Reading a helical minibinder on a response regulator, one variant at a time

The surface covered here is an acidic, partly greasy face of a response regulatory domain-containing protein from Nitrospirota. It has three parts: a loop with acidic residues (E16, D17, D18), the helix after it (E20, M21, S23, L24, D27), and a second loop holding F89, K109, P110, V111 and H112, which leads to I113. Domains of this family typically relay signals through phosphorylation of a conserved aspartate.

Target sequence: MSPVTNGKGAVLLIVEDDREMRSLLCDEFCGMGYQLREARDGDEAFLSVLQSVPDAILTDLRMPAGGDDYVSRLRTVAPQCPIVVMTAFGDARLKAQVLKAGANAYFDKPVHIAELKNCVQQLLNHGPGAEGR

The binder is a 73-residue helical minibinder, and its third and fourth helices do the touching. On helix 3, F47 and R48 sit against the target's P110, Y51 reaches M21, K109 and P110, E52 lies on F89, and K55 faces E16, D17 and D60. On helix 4, K65 and R69 pair with D27, while Y68 and M72 cover the stretch from P110 to I113.

Starting design: MSKREVMLEVIREYIEAMERRGKDPSELRRLYEEVERSPESEFNRLFRIMYELHKRYGLKARKLKLLYRMIMQ

Computed backbone of the complex, before any changes:
Amino acid sequence: MSPVTNGKGAVLLIVEDDREMRSLLCDEFCGMGYQLREARDGDEAFLSVLQSVPDAILTDLRMPAGGDDYVSRLRTVAPQCPIVVMTAFGDARLKAQVLKAGANAYFDKPVHIAELKNCVQQLLNHGPGAEGR
Amino acid sequence: MSKREVMLEVIREYIEAMERRGKDPSELRRLYEEVERSPESEFNRLFRIMYELHKRYGLKARKLKLLYRMIMQ
């Protein structure tokens, strides 16, 4: 059994327009001890980050206001915050763009829940300033 | 319920939703048949196809969350 490093009250912003997927992610990360904030689109996510930078962001791209400049805008207002992207219908070009814009990780949906949990945990445990893993 | 049974139930709800909208459910019917005859080793691939279609058409099913947990742990 892989140890799941706890969230210990760290604030995770989950950005997902699909209610069922958002509910799934919230349940899984709440069970790890994260405090959850939810957003249903890129505008809600951006406003949430402007009000208070979360400890990490887990976000979809295929949603309203999740276009080309969305990740770079998040990075601008949250220079050190880990950003994990997951998206349906992505390709190598989109992946390269998203990572260049400042995302710390990229997953094609549907993504294995364990991979997301491990990724978020590692980013929070090592911080954005640690050597790349 | 087995992964097969849950997946077939989800796809059936998607087919019914397409029919209610007057849309062509043929892709989903073919997927249903493929899930019926395929070994579980194919279910990750078939789920990805199903997930794409559900997102493309904005489809809902009561057990999608359960199915996701069964297949995408």

All structures and outcomes here are computed by a model, which scores each predicted interface; nothing has been measured. Each variant is compared with the reference, the best design so far, which at first is the starting design.

Q: How does F47N + R69P compare with the reference? F47, on helix 3, packs against the target's P110. R69, on helix 4, lies on L24 and forms salt bridges with D27 and E28.

A: The variant is far inferior by the score, so the reference stays. The model gives no reliable placement, so no new contacts can be read. Proline tends to break helices and asparagine is far less greasy than phenylalanine, so either edit could plausibly hurt; the pair does not say which does.

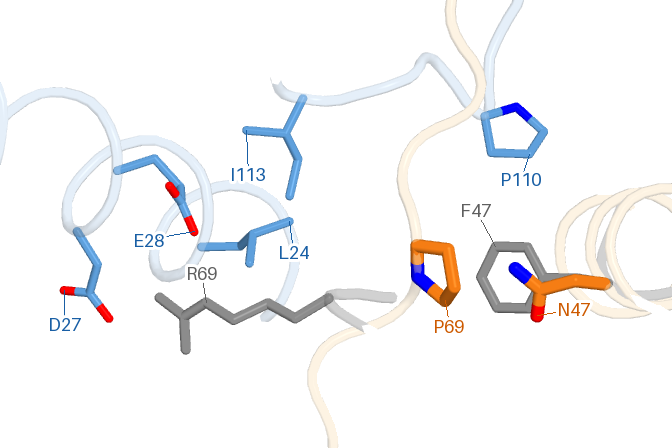
R69P and F47N laid onto the earlier design's pose, near target residues L24, D27, E28, P110 and I113, with old side chains gray, new ones orange and the target's residues blue. Dashes in these pictures mark polar contacts in a single prediction; the text goes by what most predictions agree on, which may be fewer bonds.

Q: What does R69L do by itself? The arginine it replaces packs on the target's L24 and pairs with the acids D27 and E28.

A: By the score, R69L is inferior, and the reference is unchanged. L69 still packs on L24, but the salt bridges are gone. The likely reason is that leucine keeps the greasy contact and cannot answer the two negative charges.

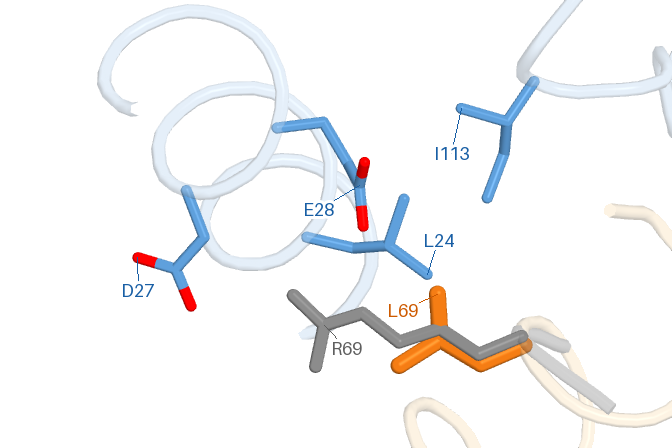
R69L, with target residues L24, D27, E28 and I113.

Q: And R48G? R48, on helix 3, packs on the target's P110, and its side chain hydrogen-bonds to that residue's backbone.

A: Again the variant is inferior by the score, and R48 stays in the reference. G48 makes only marginal contact with P110. Glycine has no side chain to pack or to bond with, which probably accounts for the loss.

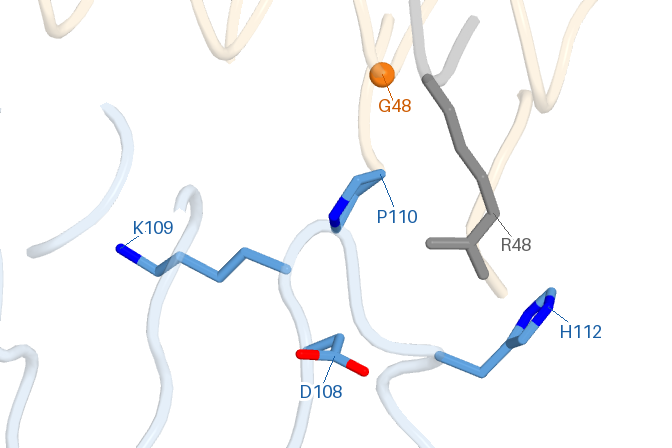
R48G, with target residues D108, K109, P110 and H112.

Q: What happens with K55M? K55, near the end of helix 3, forms salt bridges with the target's E16, D17 and D60, but also sits close to K109, which carries the same positive charge.

A: K55M is superior by the score and is carried forward into the reference. M55 packs on A88 and F89 instead, while Y51 loses its hydrogen bond to K109. A plausible reading is that greasy contact, without the repulsion from K109, is worth more here than the salt bridges.

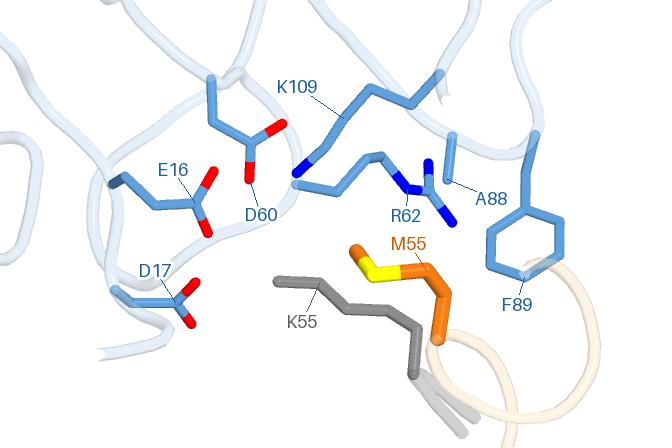
K55M, with target residues E16, D17, D60, R62, A88, F89 and K109.

Q: With M55 in place, how does R48Q fare? R48 still packs on the target's P110 and hydrogen-bonds to its backbone.

A: The score puts this variant as inferior, and the reference keeps R48. Q48 goes on packing against P110, but the hydrogen bond to the backbone is no longer seen. Glutamine is shorter and uncharged, so it may simply not replace what arginine offers.

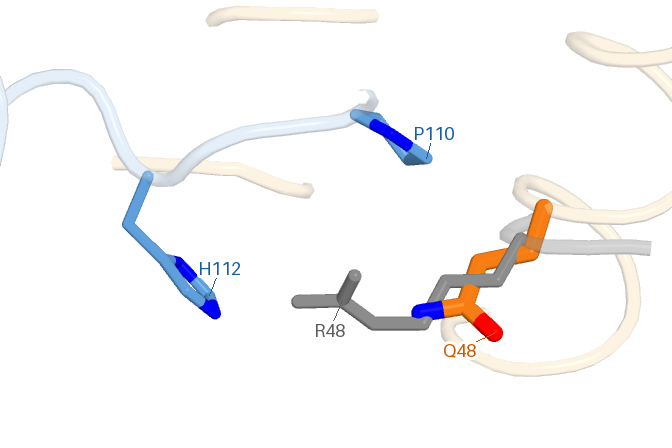
R48Q, with target residues P110 and H112.

Q: What of M55I + M72L? M55 packs on the target's A88 and F89. M72, near the end of helix 4, packs on P110, V111 and H112 and shares a backbone-to-backbone hydrogen bond with I113.

A: Inferior by the score, so both methionines stay. I55 keeps F89 but not A88; L72 keeps P110, H112 and the backbone bond but not V111. Q73 also loses its own backbone bond with I113. Both replacements are greasy, so the loss may be one of fit, though the pair cannot be split.

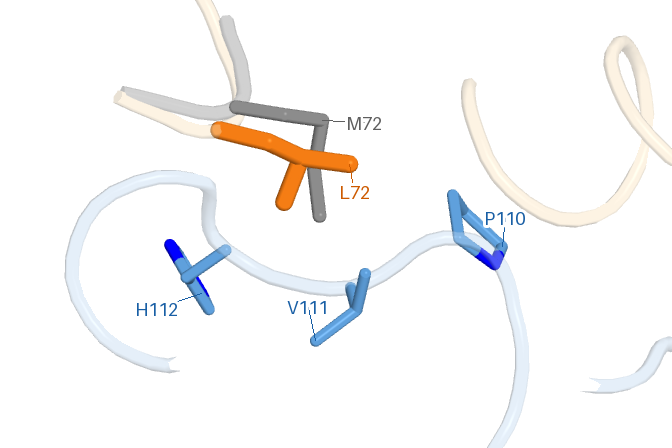
M72L, with target residues P110, V111 and H112.

Q: How does Y51W + R69Y compare? In the reference, Y51 packs on the target's K109 and P110, and R69 packs on L24 while pairing with D27 and E28.

A: This variant is far inferior by the score and is dropped. No dependable pose comes back, so the new contacts are unknown. R69Y removes a positive charge facing two acids, which probably contributes, but the share due to Y51W stays open.

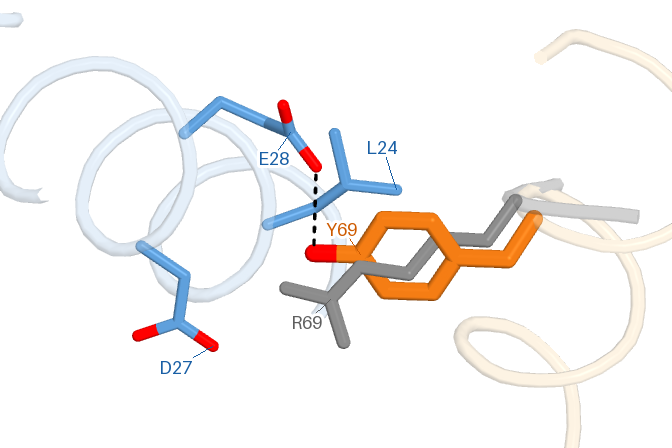
R69Y, with target residues L24, D27 and E28.

Q: What about R48K + K65E? R48 packs on the target's P110 and bonds to its backbone. K65, on helix 4, hydrogen-bonds to S23, packs on L24 and forms a salt bridge with D27.

A: By the score it is far inferior, and the reference holds. The model does not settle on a trustworthy pose. K65E would set a negative charge near the negative D27, a likely source of repulsion, though R48K was changed at the same time.

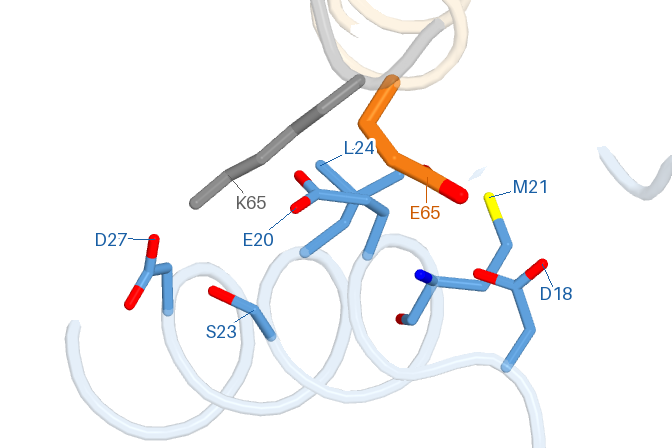
K65E laid onto the earlier design's pose, with target residues D18, E20, M21, S23, L24 and D27.

Q: Does R48Q + L59I behave like R48Q by itself? R48 has the contacts already described, and L59, in the loop between helices 3 and 4, has no steady contact with the target.

A: The pair is far inferior by the score, a larger drop than R48Q gives on this same reference, which stays as it was. The pose is too uncertain to read. L59I therefore seems to add harm, but the contacts do not explain how.

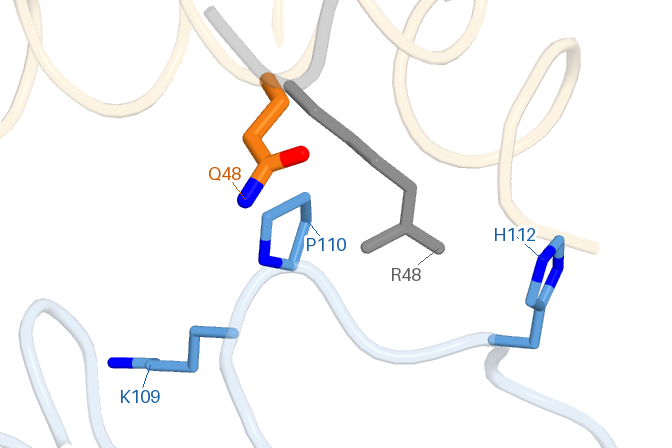
R48Q, with target residues K109, P110 and H112.

Q: How does F47M + M72F fare? F47 packs on the target's P110; M72 packs on P110, V111 and H112 and holds the backbone bond with I113.

A: Far inferior is the verdict by the score, and the reference remains. With no confident placement, there are no contacts to compare. All the side chains involved are greasy, so polarity is not the obvious cause; shape may be, but neither edit is isolated.

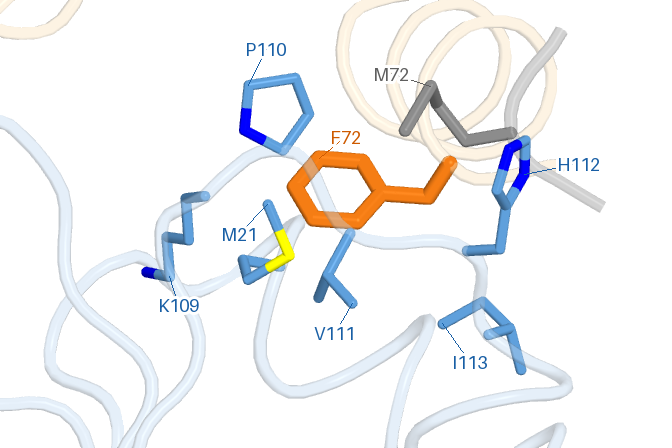
M72F, with target residues M21, K109, P110, V111, H112 and I113.

Q: What does K65Y do as a lone edit? K65 hydrogen-bonds to the target's S23, packs on L24 and forms a salt bridge with D27.

A: The variant is far inferior by the score, so K65 stays. The predicted placement is unreliable. Here a single edit carries the whole loss, and the simplest explanation is that tyrosine has no positive charge to set against D27.

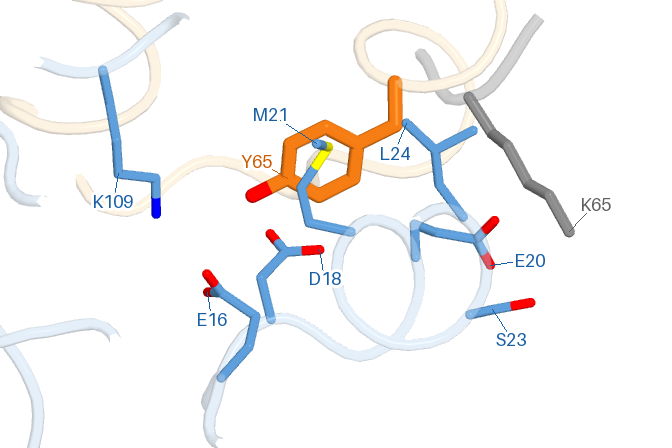
K65Y laid onto the earlier design's pose, with target residues E16, D18, E20, M21, S23, L24 and K109.

Q: What of E52Q? E52, on helix 3, packs on the target's F89.

A: The two designs are level by the score, and the reference keeps E52. Q52 packs on F89 just as before. The negative charge appears to matter little here, since the contact does not depend on it.

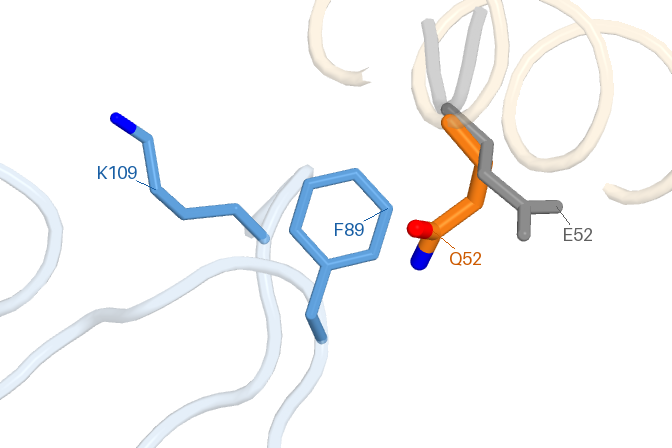
E52Q, with target residues F89 and K109.

Q: How does A17E + H54K compare? A17, on helix 1, has no steady contact with the target, and H54, on helix 3, only grazes D18.

A: It is superior by the score, and both edits pass into the reference. E17 still touches nothing steadily, while K54 forms a salt bridge with D18. Elsewhere, L64 now packs on E20 and M21, and the backbone of K65 hydrogen-bonds to E20. Lysine's charge suits this acidic patch, so H54K is a reasonable source of the gain, though A17E is not ruled out.

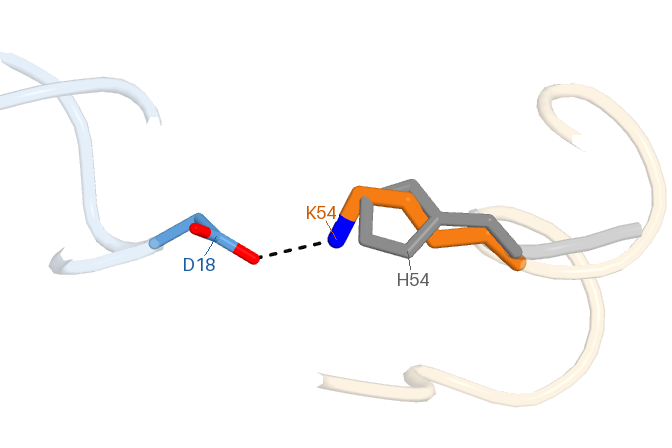
H54K, with target residue D18.

Q: And Y68F + M72L? Y68, on helix 4, packs on the target's M21, L24, P110 and I113, and its side chain hydrogen-bonds to the backbone of V111. M72 packs on P110, V111 and H112 and keeps its backbone bond with I113.

A: The variant proves far inferior by the score, and the reference is untouched. No pose can be trusted. Phenylalanine lacks the hydroxyl that tyrosine uses for hydrogen bonding, which may matter, but M72L came along with it.

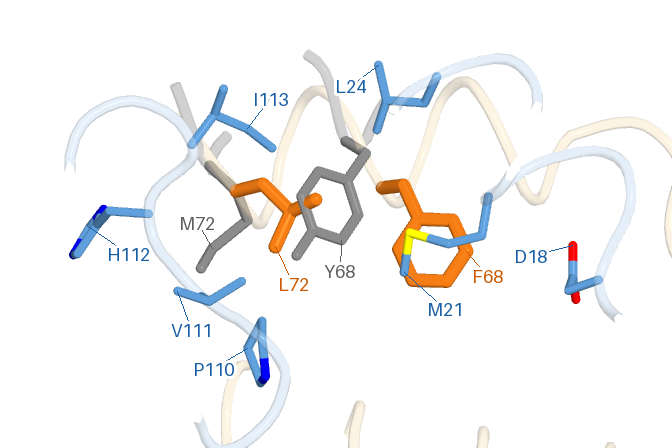
M72L and Y68F, with target residues D18, M21, L24, P110, V111, H112 and I113.

Q: What does A61F do? A61, in the loop before helix 4, makes only slight contact with the target's E20.

A: By the score A61F is far inferior, and A61 stays. F61 gains little, just light contact with D18 and E20, while K65 loses both its packing on E20 and its backbone hydrogen bond there. The bulky ring probably crowds a spot that suits a small residue.

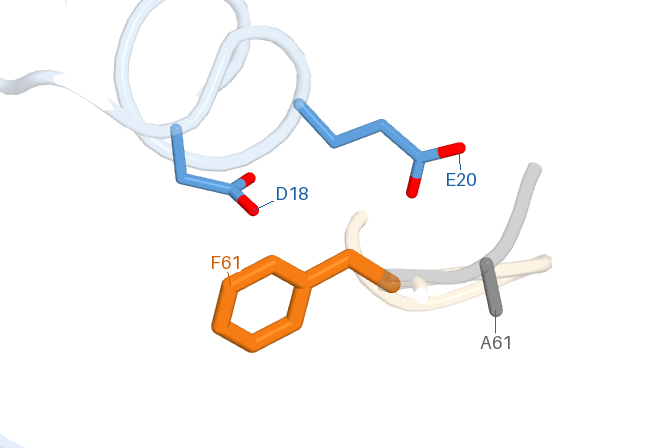
A61F, with target residues D18 and E20.

Q: How does I49E + L64V fare? I49, on helix 3, has no steady contact with the target; L64, on helix 4, packs on E20 and M21.

A: This one is superior by the score, and both edits join the reference. E49 still has no steady contact, V64 keeps only E20, and the whole pose shifts. N44 now packs on P110, R48 packs on K109 but gives up its bond to the P110 backbone, and Y51 hydrogen-bonds to D18 while leaving P110. M55 no longer packs on A88. The contacts do not show which edit brings the gain.

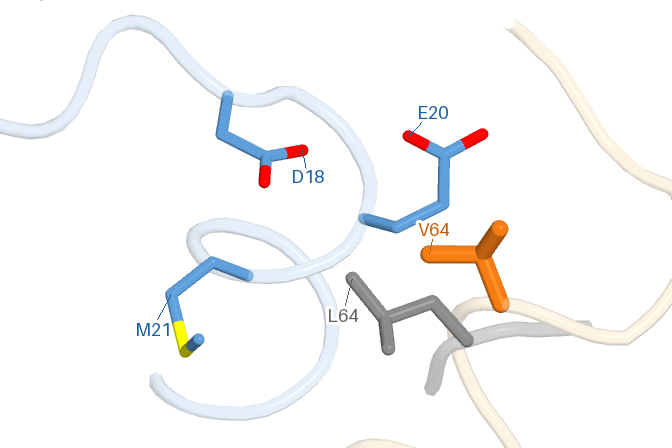
L64V, with target residues D18, E20 and M21.

Q: What about Y51W + M55K in this shifted pose? Y51 now hydrogen-bonds to the target's E16, D18 and K109 and packs on A88, F89 and K109; M55 packs on D18.

A: The variant is far inferior by the score, and the reference stands. W51 packs only on M21. K55 regains salt bridges with D17 and D60 and bonds to the backbone of R62, but sits near K109 again. N44 loses P110, R48 loses K109, and Y68 loses its hydrogen bond to D18. Tryptophan has no hydroxyl to replace tyrosine's, a likely part of the loss, though M55K may share it.

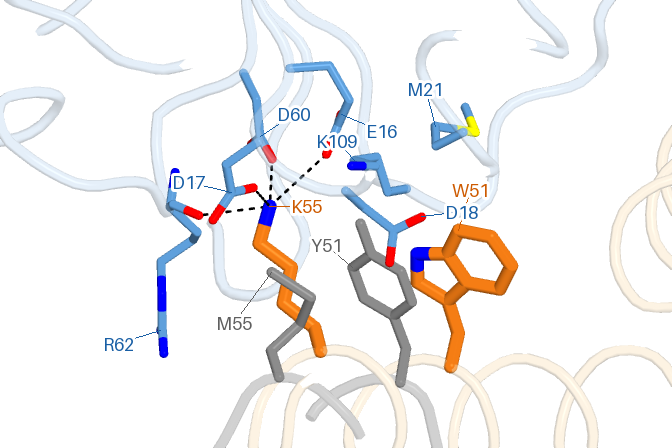
Y51W and M55K, with target residues E16, D17, D18, M21, D60, R62 and K109.

The best design overall is thus the reference carrying K55M + A17E + H54K + I49E + L64V, far superior to the starting design by the score.

Best design: MSKREVMLEVIREYIEEMERRGKDPSELRRLYEEVERSPESEFNRLFREMYELKMRYGLKARKVKLLYRMIMQ

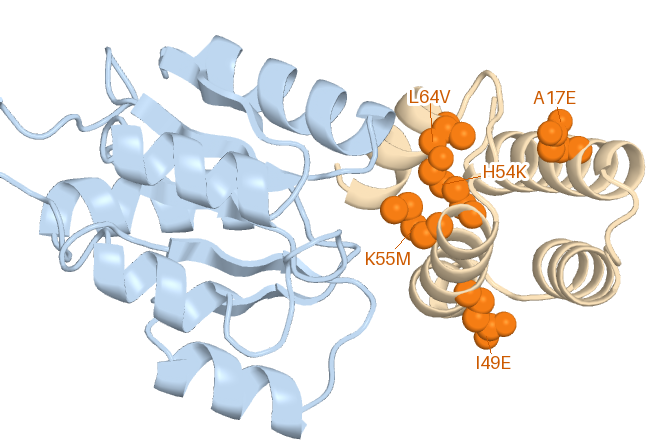
The whole final complex, target pale blue and binder pale orange, with the side chains that differ from the start as orange spheres.

What does this target want from a binder? The predictions favor positive side chains on helix 4 facing the acidic helix: lysine at 65, beside S23 and D27, and arginine at 69. Losing the charge at either position is costly even as a single edit. In the final pose R69 is seen only packing on L24, so its salt bridges are not the whole story.

On helix 3, they favor arginine at 48 against P110 and K109; glycine and glutamine each do worse alone. Position 55, close to K109, prefers methionine to lysine, at least in the starting pose. Lysine at 54 suits the acids D18 and E20, with the caution that it arrived with A17E. Position 52 tolerates either glutamate or glutamine.

The tyrosines at 51 and 68, F47 and M72 are best kept: every variant changing them scores worse, though always with a second edit. Together they supply aromatic and greasy contact around P110, K109 and M21, plus hydrogen bonds from the tyrosines. Valine at 64 is acceptable alongside I49E.

What to avoid, on these predictions: bulk at 61, a negative or uncharged residue at 65, and, more tentatively, proline within helix 4 and isoleucine at 59.